User: The target is transcription elongation factor NusA from Candidatus Marsarchaeota group 2.

Target sequence: MITMKAPICNFCLTSTILCSSDQAKLDSGRISQLEIDISRALFKLEKSHKAIASSKILGARSVDGIIVIFIESQIPISLGEVLSINKDASSVISKDVKIIEKNAPLNKIIQELLLPAKVVGVSNVWLPDGSSFIKVKLNGSPNKNDVKTYVHKLNGVVKDVLGLEIFLED

Starting nanobody, numbered sequentially along the chain: EVQLVESGGGLVQPGGSLTLSCAASGFTYSIPSMAWYRQAPGKKRELVAYIGLYGYARYMKSVKGRFTISRDNAKNSVYLQMNSLRAEDTAVYYCAARGLGGDFYYWGQGTLVTVSS

Predicted structure:
């Protein structure tokens, strides 16, 4: 039987209270209230989305009111399935949601991060000290202030969680 | 050169209905989120209704059940169906759009709705 792996136990997923073990995780900061909330929301969607059932929830962050959920999936998730999950999760959580497959190829991670913008190019740039950053080209000419602000805020999260730093071309 | 253009405002009696429309141009992708805000004289601008890219909608408490927000992604347009209008709904209504982030960067010029006998 394939079932979603969450940072809280099945009892905590299906109730409004936490068991003592999961409460201790919350109290010590090993998990956040956001991560509890999104785990419960995704659990409600497990039966309608095979991709959720085959995923481990790694964590979640809020980026300017948008919830970014990091998962590791046992099966590849098509972009169409990602959009369907984002739609249903946003309805349950009452906020815009983006799921990010931490174990997907780099190009796909970037596409998932920057939805609904269309990514047309991704380049990994290596520096002499062994560090790197990601150059990304989008289709079209979105408002520069809007795009730059979003990427700046996103970098604070994705550097911490994914070890990535993103820069937009032109 | 993103532009939002509202239409459909006007004078209506209490209990009446109006439909506001907002057309967005200058985007090369579907707008992630759109909203209606309103501002009555002497009051702060307040969120009336919000619709996400995927059709999820939220409403302020005083309009829930009376107003319905909807969108047409092919036209990058958003609509506000206002039913059972009350005097306190009198305000300038603004269409707003959010880009890739959480901030609403794009605003229309507003359309006046007056609810009066």
């Amino acid at each position: 039987m394939i079932t979603m792996k969450a940072p809280i136990c099945n009892f905590c997923l299906t109730s409004t209270i936490l068991c003592s073990s999961d409460q201790a995780k919350l109290d010590s900061g090993r998990i956040s209230q956001l991560e509890i909330d999104i785990s419960r929301a995704l659990f409600k969607l497990e039966k309608s989305h095979k991709a959720i059932a085959s995923s481990k929830i790694l964590g979640a962050r809020s980026v300017d009111g948008i919830i970014v959920i990091f998962i590791e999936s046992q099966i590849p998730i098509s972009l169409g399935e990602v959009l369907s999950i984002n739609k249903d999760a946003s309805s349950v959580i009452s906020k815009d949601v983006k799921i990010i497959e931490k174990n997907a190829p780099l190009n796909k991670i970037i596409q998932e991060l920057l939805l609904p913008a269309k990514v047309v190019g991704v380049s990994n740039v290596w520096l002499p000290d062994g560090s790197s950053f990601i150059k990304v080209k989008l289709n079209g000419s979105p408002n520069k202030n809007d795009v730059k602000t979003y990427v700046h805020k996103l970098n604070g999260v994705v550097k911490d969680v994914l070890g990535l730093e993103i820069f937009l071309e032109d | 050169e993103v532009q939002l253009v509202e239409s459909g405002g006007g004078l209506v009696q209490p209990g009446g209905s109006l439909t506001l429309s907002c057309a967005a141009s200058g985007f090369t992708y579907s707008i992630p989120s759109m909203a209606w805000y309103r501002q009555a004289p002497g009051k702060k601008r307040e969120l009336v209704a919000y619709i996400g890219l995927y059709g999820y909608a939220r409403y302020m408490k005083s309009v829930k059940g009376r107003f319905t927000i909807s969108r047409d992604n092919a036209k990058n347009s958003v609509y506000l169906q206002m039913n059972s209008l009350r005097a306190e709904d009198t305000a300038v209504y603004y269409c707003a759009a959010r880009g890739l982030g959480g901030d609403f960067y794009y605003w229309g010029q507003g359309t006046l709705v007056t609810v009066s006998s």

Reply: All structures and binding effects described here are computed predictions, not laboratory measurements.

User: What does Leu100Arg do in the binder's CDR3?

Reply: The variant is expected to be a much weaker binder than the start. Leu100 rests against the target's Ala117, Val147 and Tyr150, and with arginine the complex cannot be modelled reliably. That largely nonpolar patch probably suits a charged side chain poorly. The start remains the baseline.

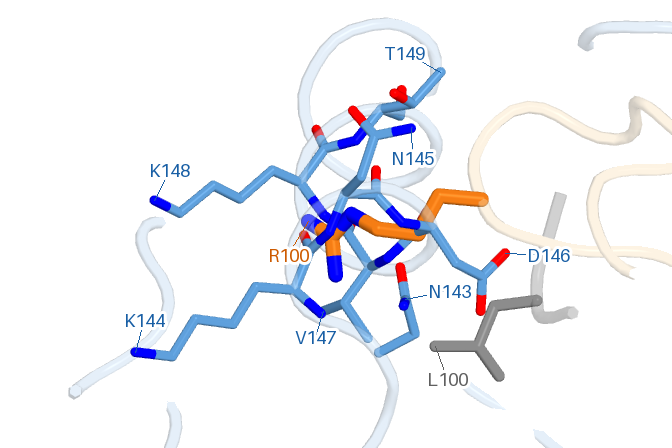
Leu100Arg laid onto the baseline pose near target Asp146 and Val147, with the old side chain gray, the new one orange and target residues blue. Each close-up shows one of several predicted models, with close polar atoms joined by dashes; the description keeps to bonds found in a majority of the models.

User: And Tyr54Ala, in CDR2?

Reply: Expect a much weaker binder. Tyr54 lies against Leu83, Asn86 and Lys87 on a target helix, while the alanine variant has no dependable placement. A methyl group presumably cannot cover the surface that the ring does.

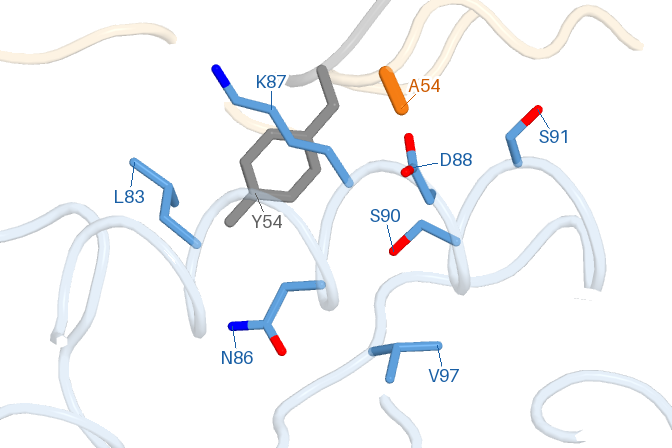
Tyr54Ala with target Leu83, Asn86 and Lys87.

User: What about Tyr54Leu?

Reply: This is expected to be a weaker binder than the baseline, with a smaller setback than alanine. Its position on the target is also uncertain, but the ranking suggests that hydrophobic bulk replaces part of what tyrosine offers the helix. Tyr54 stays.

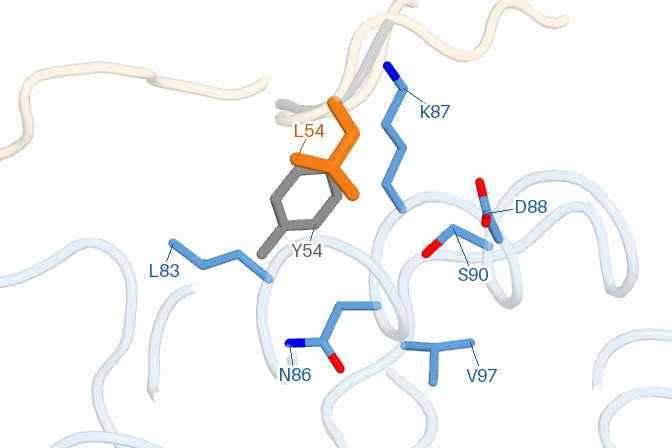
Tyr54Leu laid onto the baseline pose beside target Leu83, Asn86 and Lys87.

User: How does Gly52Ala fare in the same loop?

Reply: A weaker binder is predicted. Gly52 only grazes the target's Asp96, and adding a methyl leaves the binding arrangement unresolved. Space may be tight here, or the loop may need a backbone shape that glycine adopts easily.

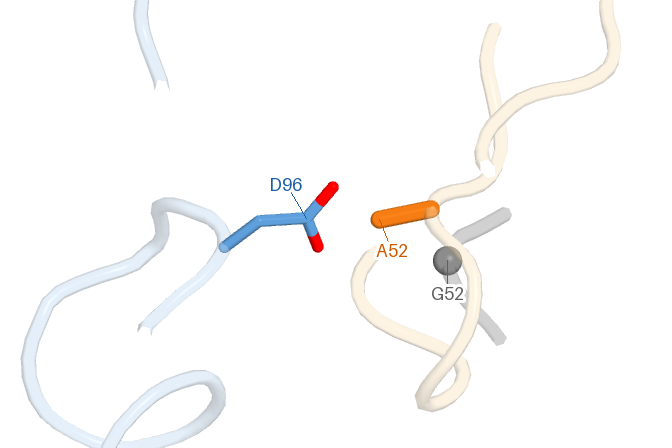
Gly52Ala beside target Asp96.

User: What happens with Tyr56Lys, also in CDR2?

Reply: It is expected to be a much weaker binder. Tyr56 leans on Ser94 in a target loop, and no trustworthy complex emerges with lysine. A positive charge near the target's Lys95 could be unfavorable, though no modelled contact confirms that.

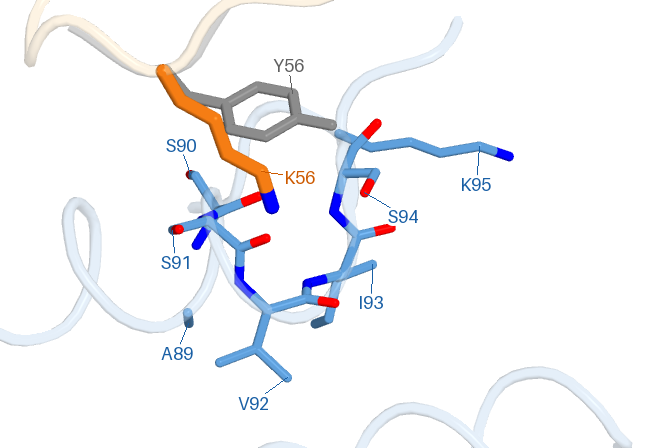
Tyr56Lys laid onto the baseline pose near target Ser94 and Lys95.

User: And Tyr105Phe, in CDR3?

Reply: Predicted binding is about the same. Tyr105 touches the target's Asp146 and Thr149, whereas phenylalanine, lacking the hydroxyl, makes no consistent contact. Those interactions therefore seem to contribute little. The baseline keeps tyrosine.

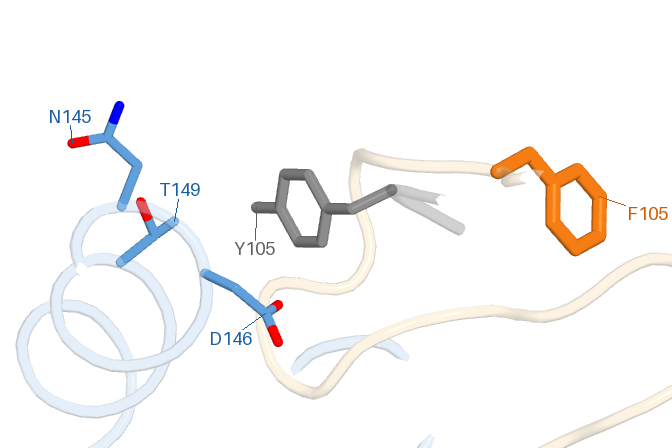
Tyr105Phe with target Asp146 and Thr149.

User: Back in CDR2, what does Gly52Tyr do?

Reply: The expected result is a much weaker binder. Glycine's light touch on the target's Asp96 gives way to an uncertain fit for the whole nanobody. A ring costing more than a methyl is consistent with limited room.

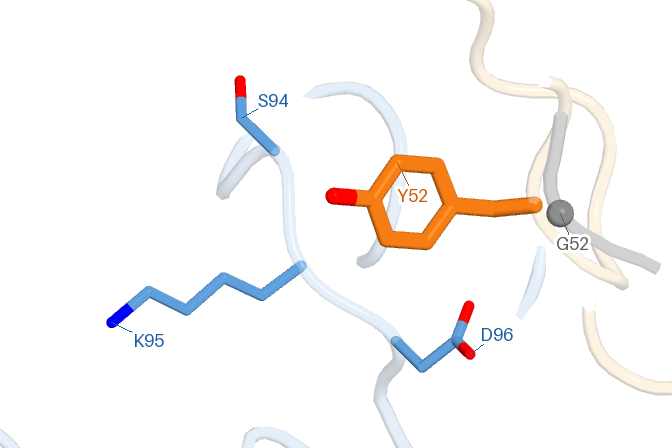
Gly52Tyr near target Ser94, Lys95 and Asp96.

User: How about Arg98Glu, in CDR3?

Reply: This step is expected to give a much weaker binder. Arg98 sits just within reach of the target's Asp64, and the glutamate variant cannot be placed with confidence. Reversing the charge plausibly turns attraction into repulsion.

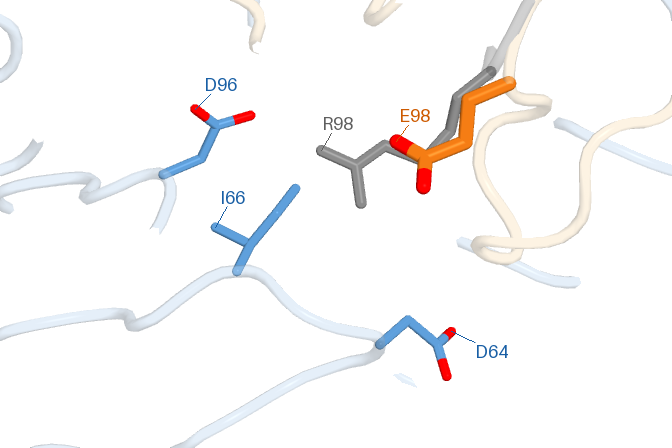
Arg98Glu with target Asp64, Ile66 and Asp96.

User: What does Gly102Ala do in that loop?

Reply: It is expected to be a much stronger binder. Gly102 makes a backbone hydrogen bond to the target's Asp64, while alanine instead settles against Asp146. Elsewhere, the binder's Arg98 gains a salt bridge to Asp64 and its Tyr29 reaches target Val147. The target's Asp96 loses a hydrogen bond with binder Tyr50 but gains one with the backbone of Leu53. The methyl may favor a loop shape that seats the whole nanobody better. This becomes the baseline.

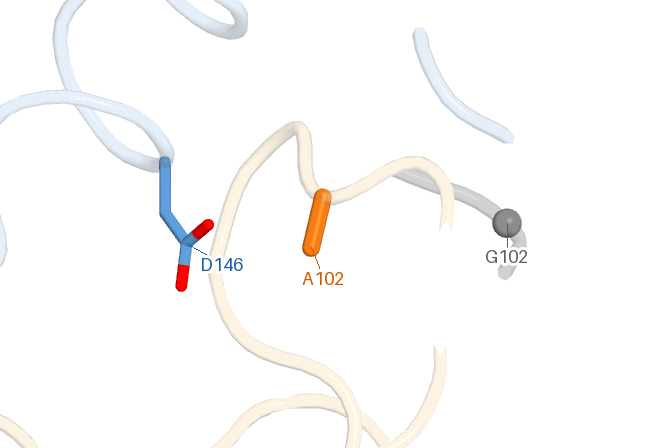
Gly102Ala beside target Asp146, with the previous binder laid onto the new pose.

User: And Asp103Gln, next door?

Reply: Against the new baseline, a weaker binder is expected. Asp103 forms a salt bridge with the target's Lys153, whereas neutral glutamine only brushes Lys153 and Thr149. The backbones of binder Leu100 and Gly101 gain hydrogen bonds to Asp146, but Arg98 and Gly101 lose their bonds to target Asp64, as does Tyr56 to Ser94. The charge pair likely helps position CDR3, and Asp103 stays.

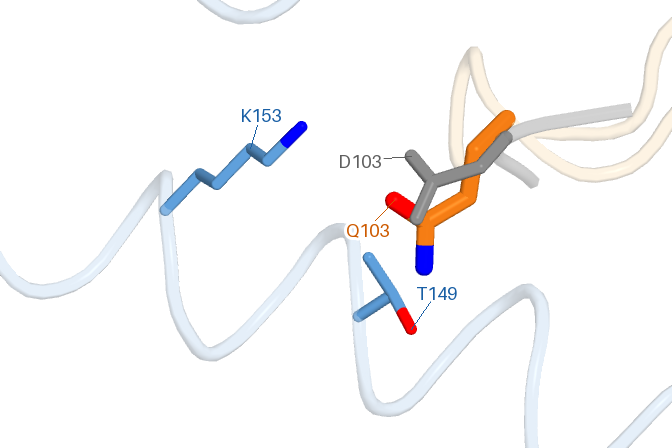
Asp103Gln with target Thr149 and Lys153.

User: What comes of Phe104Tyr, also in CDR3?

Reply: The prediction is a stronger binder. Phenylalanine scarcely meets the target's Asp146, while tyrosine hydrogen bonds to it. The added hydroxyl gives the carboxylate a donor while preserving the ring, which probably explains the gain. The baseline now carries Gly102Ala+Phe104Tyr.

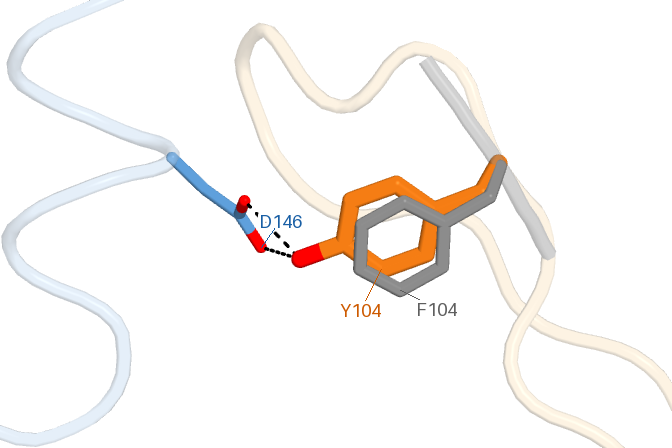
Phe104Tyr beside target Asp146.

User: How does Gly26Val fare in CDR1?

Reply: It is expected to be a much weaker binder. Gly26 skims the target's Pro142 and Asn143, and valine holds no lasting contact. Binder Tyr29 shifts from target Pro116 to Leu138 and Pro142, with binder Ile31 taking up Pro116. Hydrogen bonds from Tyr54 to target Asn86 and from Tyr104 to Asp146 disappear. The branched residue may reshape CDR1 and disturb the other loops.

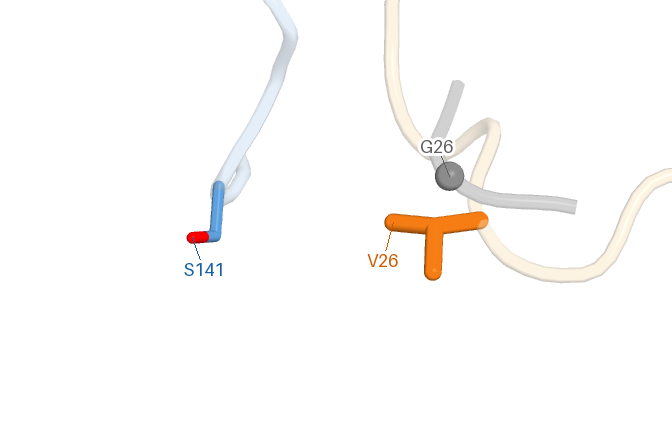
Gly26Val near target Ser141.

User: What about Gly52Glu, in CDR2?

Reply: A much weaker binder is expected. Where glycine hardly meets the target's Asp96, glutamate presses against it, putting two negative charges together. Binder Tyr54 gains contact with Ser90, but Arg98 ends up near the target's similarly charged Lys153. Repulsion probably adds to the difficulty of fitting a side chain at position 52.

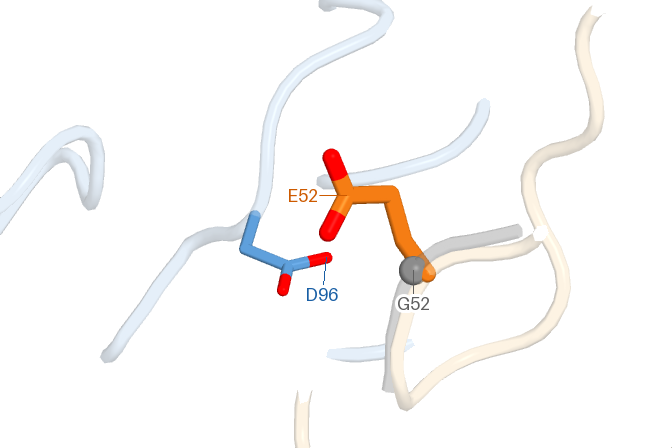
Gly52Glu beside target Asp96.

User: And Tyr56Gly?

Reply: This change is expected to make a stronger binder. Tyrosine's packing and hydrogen bond with the target's Ser94 give way to a bond from the glycine backbone to Asp96. Binder Tyr54 adds its own backbone bond to Asp96 and lies against Asp96 and Lys98. In CDR1, Thr28 loses packing with target Gly140, and Tyr29 with Ala117 and Val147. Glycine may let the CDR2 backbone approach Asp96 in a way that tyrosine and lysine do not. The change joins the baseline.

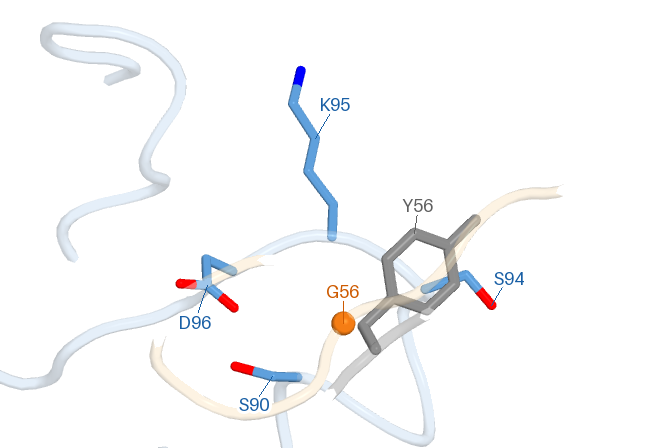
Tyr56Gly with target Ser94, Lys95 and Asp96.

User: What does Ser30Phe do in CDR1?

Reply: Expect a much weaker binder. Ser30 makes only glancing contact with the target's Pro116, and phenylalanine leaves no convincing bound arrangement. The ring may be too bulky, but the contacts do not establish the cause.

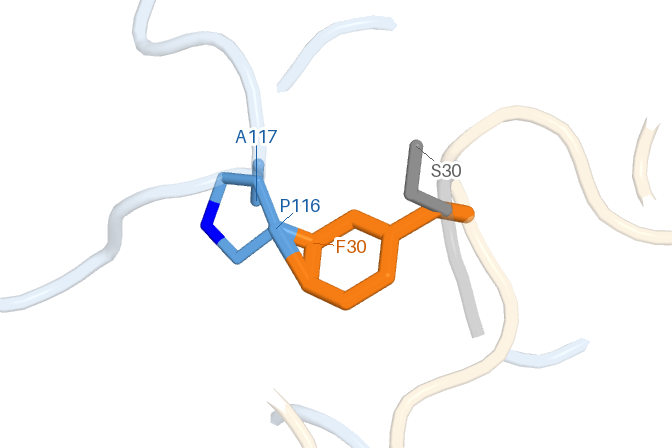
Ser30Phe near target Pro116 and Ala117.

User: And Arg58Lys, in CDR2?

Reply: Binding is expected to be essentially unchanged. Arginine rests on the target's Ser94, which lysine only just reaches. Both are long and positively charged, and the closer contact appears to matter little. Arg58 stays.

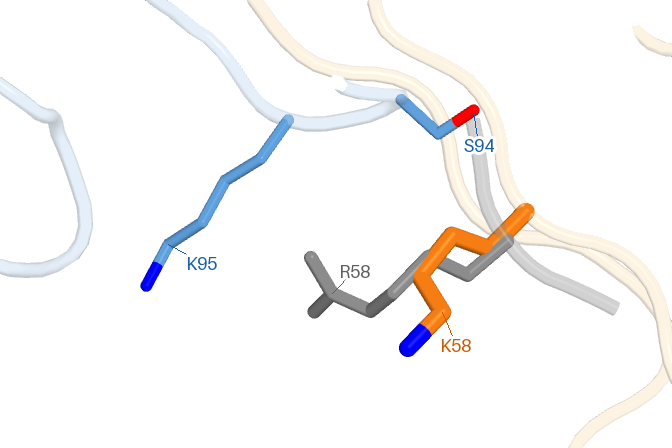
Arg58Lys with target Ser94 and Lys95.

User: Which design ranks best overall?

Reply: The one carrying Tyr56Gly+Gly102Ala+Phe104Tyr. It is expected to be a much stronger binder than the start, and its interface is predicted with confidence.

Its sequence: EVQLVESGGGLVQPGGSLTLSCAASGFTYSIPSMAWYRQAPGKKRELVAYIGLYGGARYMKSVKGRFTISRDNAKNSVYLQMNSLRAEDTAVYYCAARGLGADYYYWGQGTLVTVSS

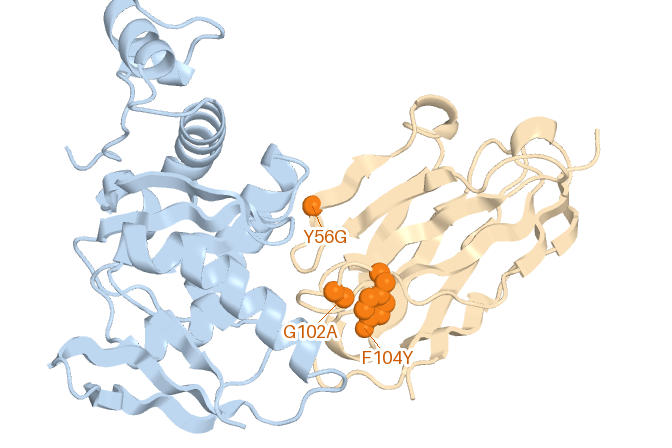
The whole final complex, with the target pale blue, the binder pale orange and side chains that differ from the start as orange spheres.

User: What does this target want from a binder?

Reply: The predictions favor polar partners for three target aspartates. Asp64 pairs with the binder's positive Arg98 and the Gly101 backbone. Asp96 bonds to the CDR2 backbone at positions 53, 54 and 56, with glycine preferred at 52 and 56. Asp146 takes a hydrogen bond from Tyr104 and contact from a small alanine at 102.

Around these, they favor a hydrophobic Leu100 against target Pro116 and Tyr150, an aromatic Tyr54 against Asn86, Val97 and Lys98, and an acidic residue at binder position 103. Binder Tyr29 and Leu53 also cover Pro116, though no step varies them. Positions 58 and 105 tolerate conservative changes.

In the binder, the predictions argue against replacing Gly52, shrinking Tyr54, adding bulk at 26 or 30, placing positive charge at 56 or 100, and reversing the charge at 98.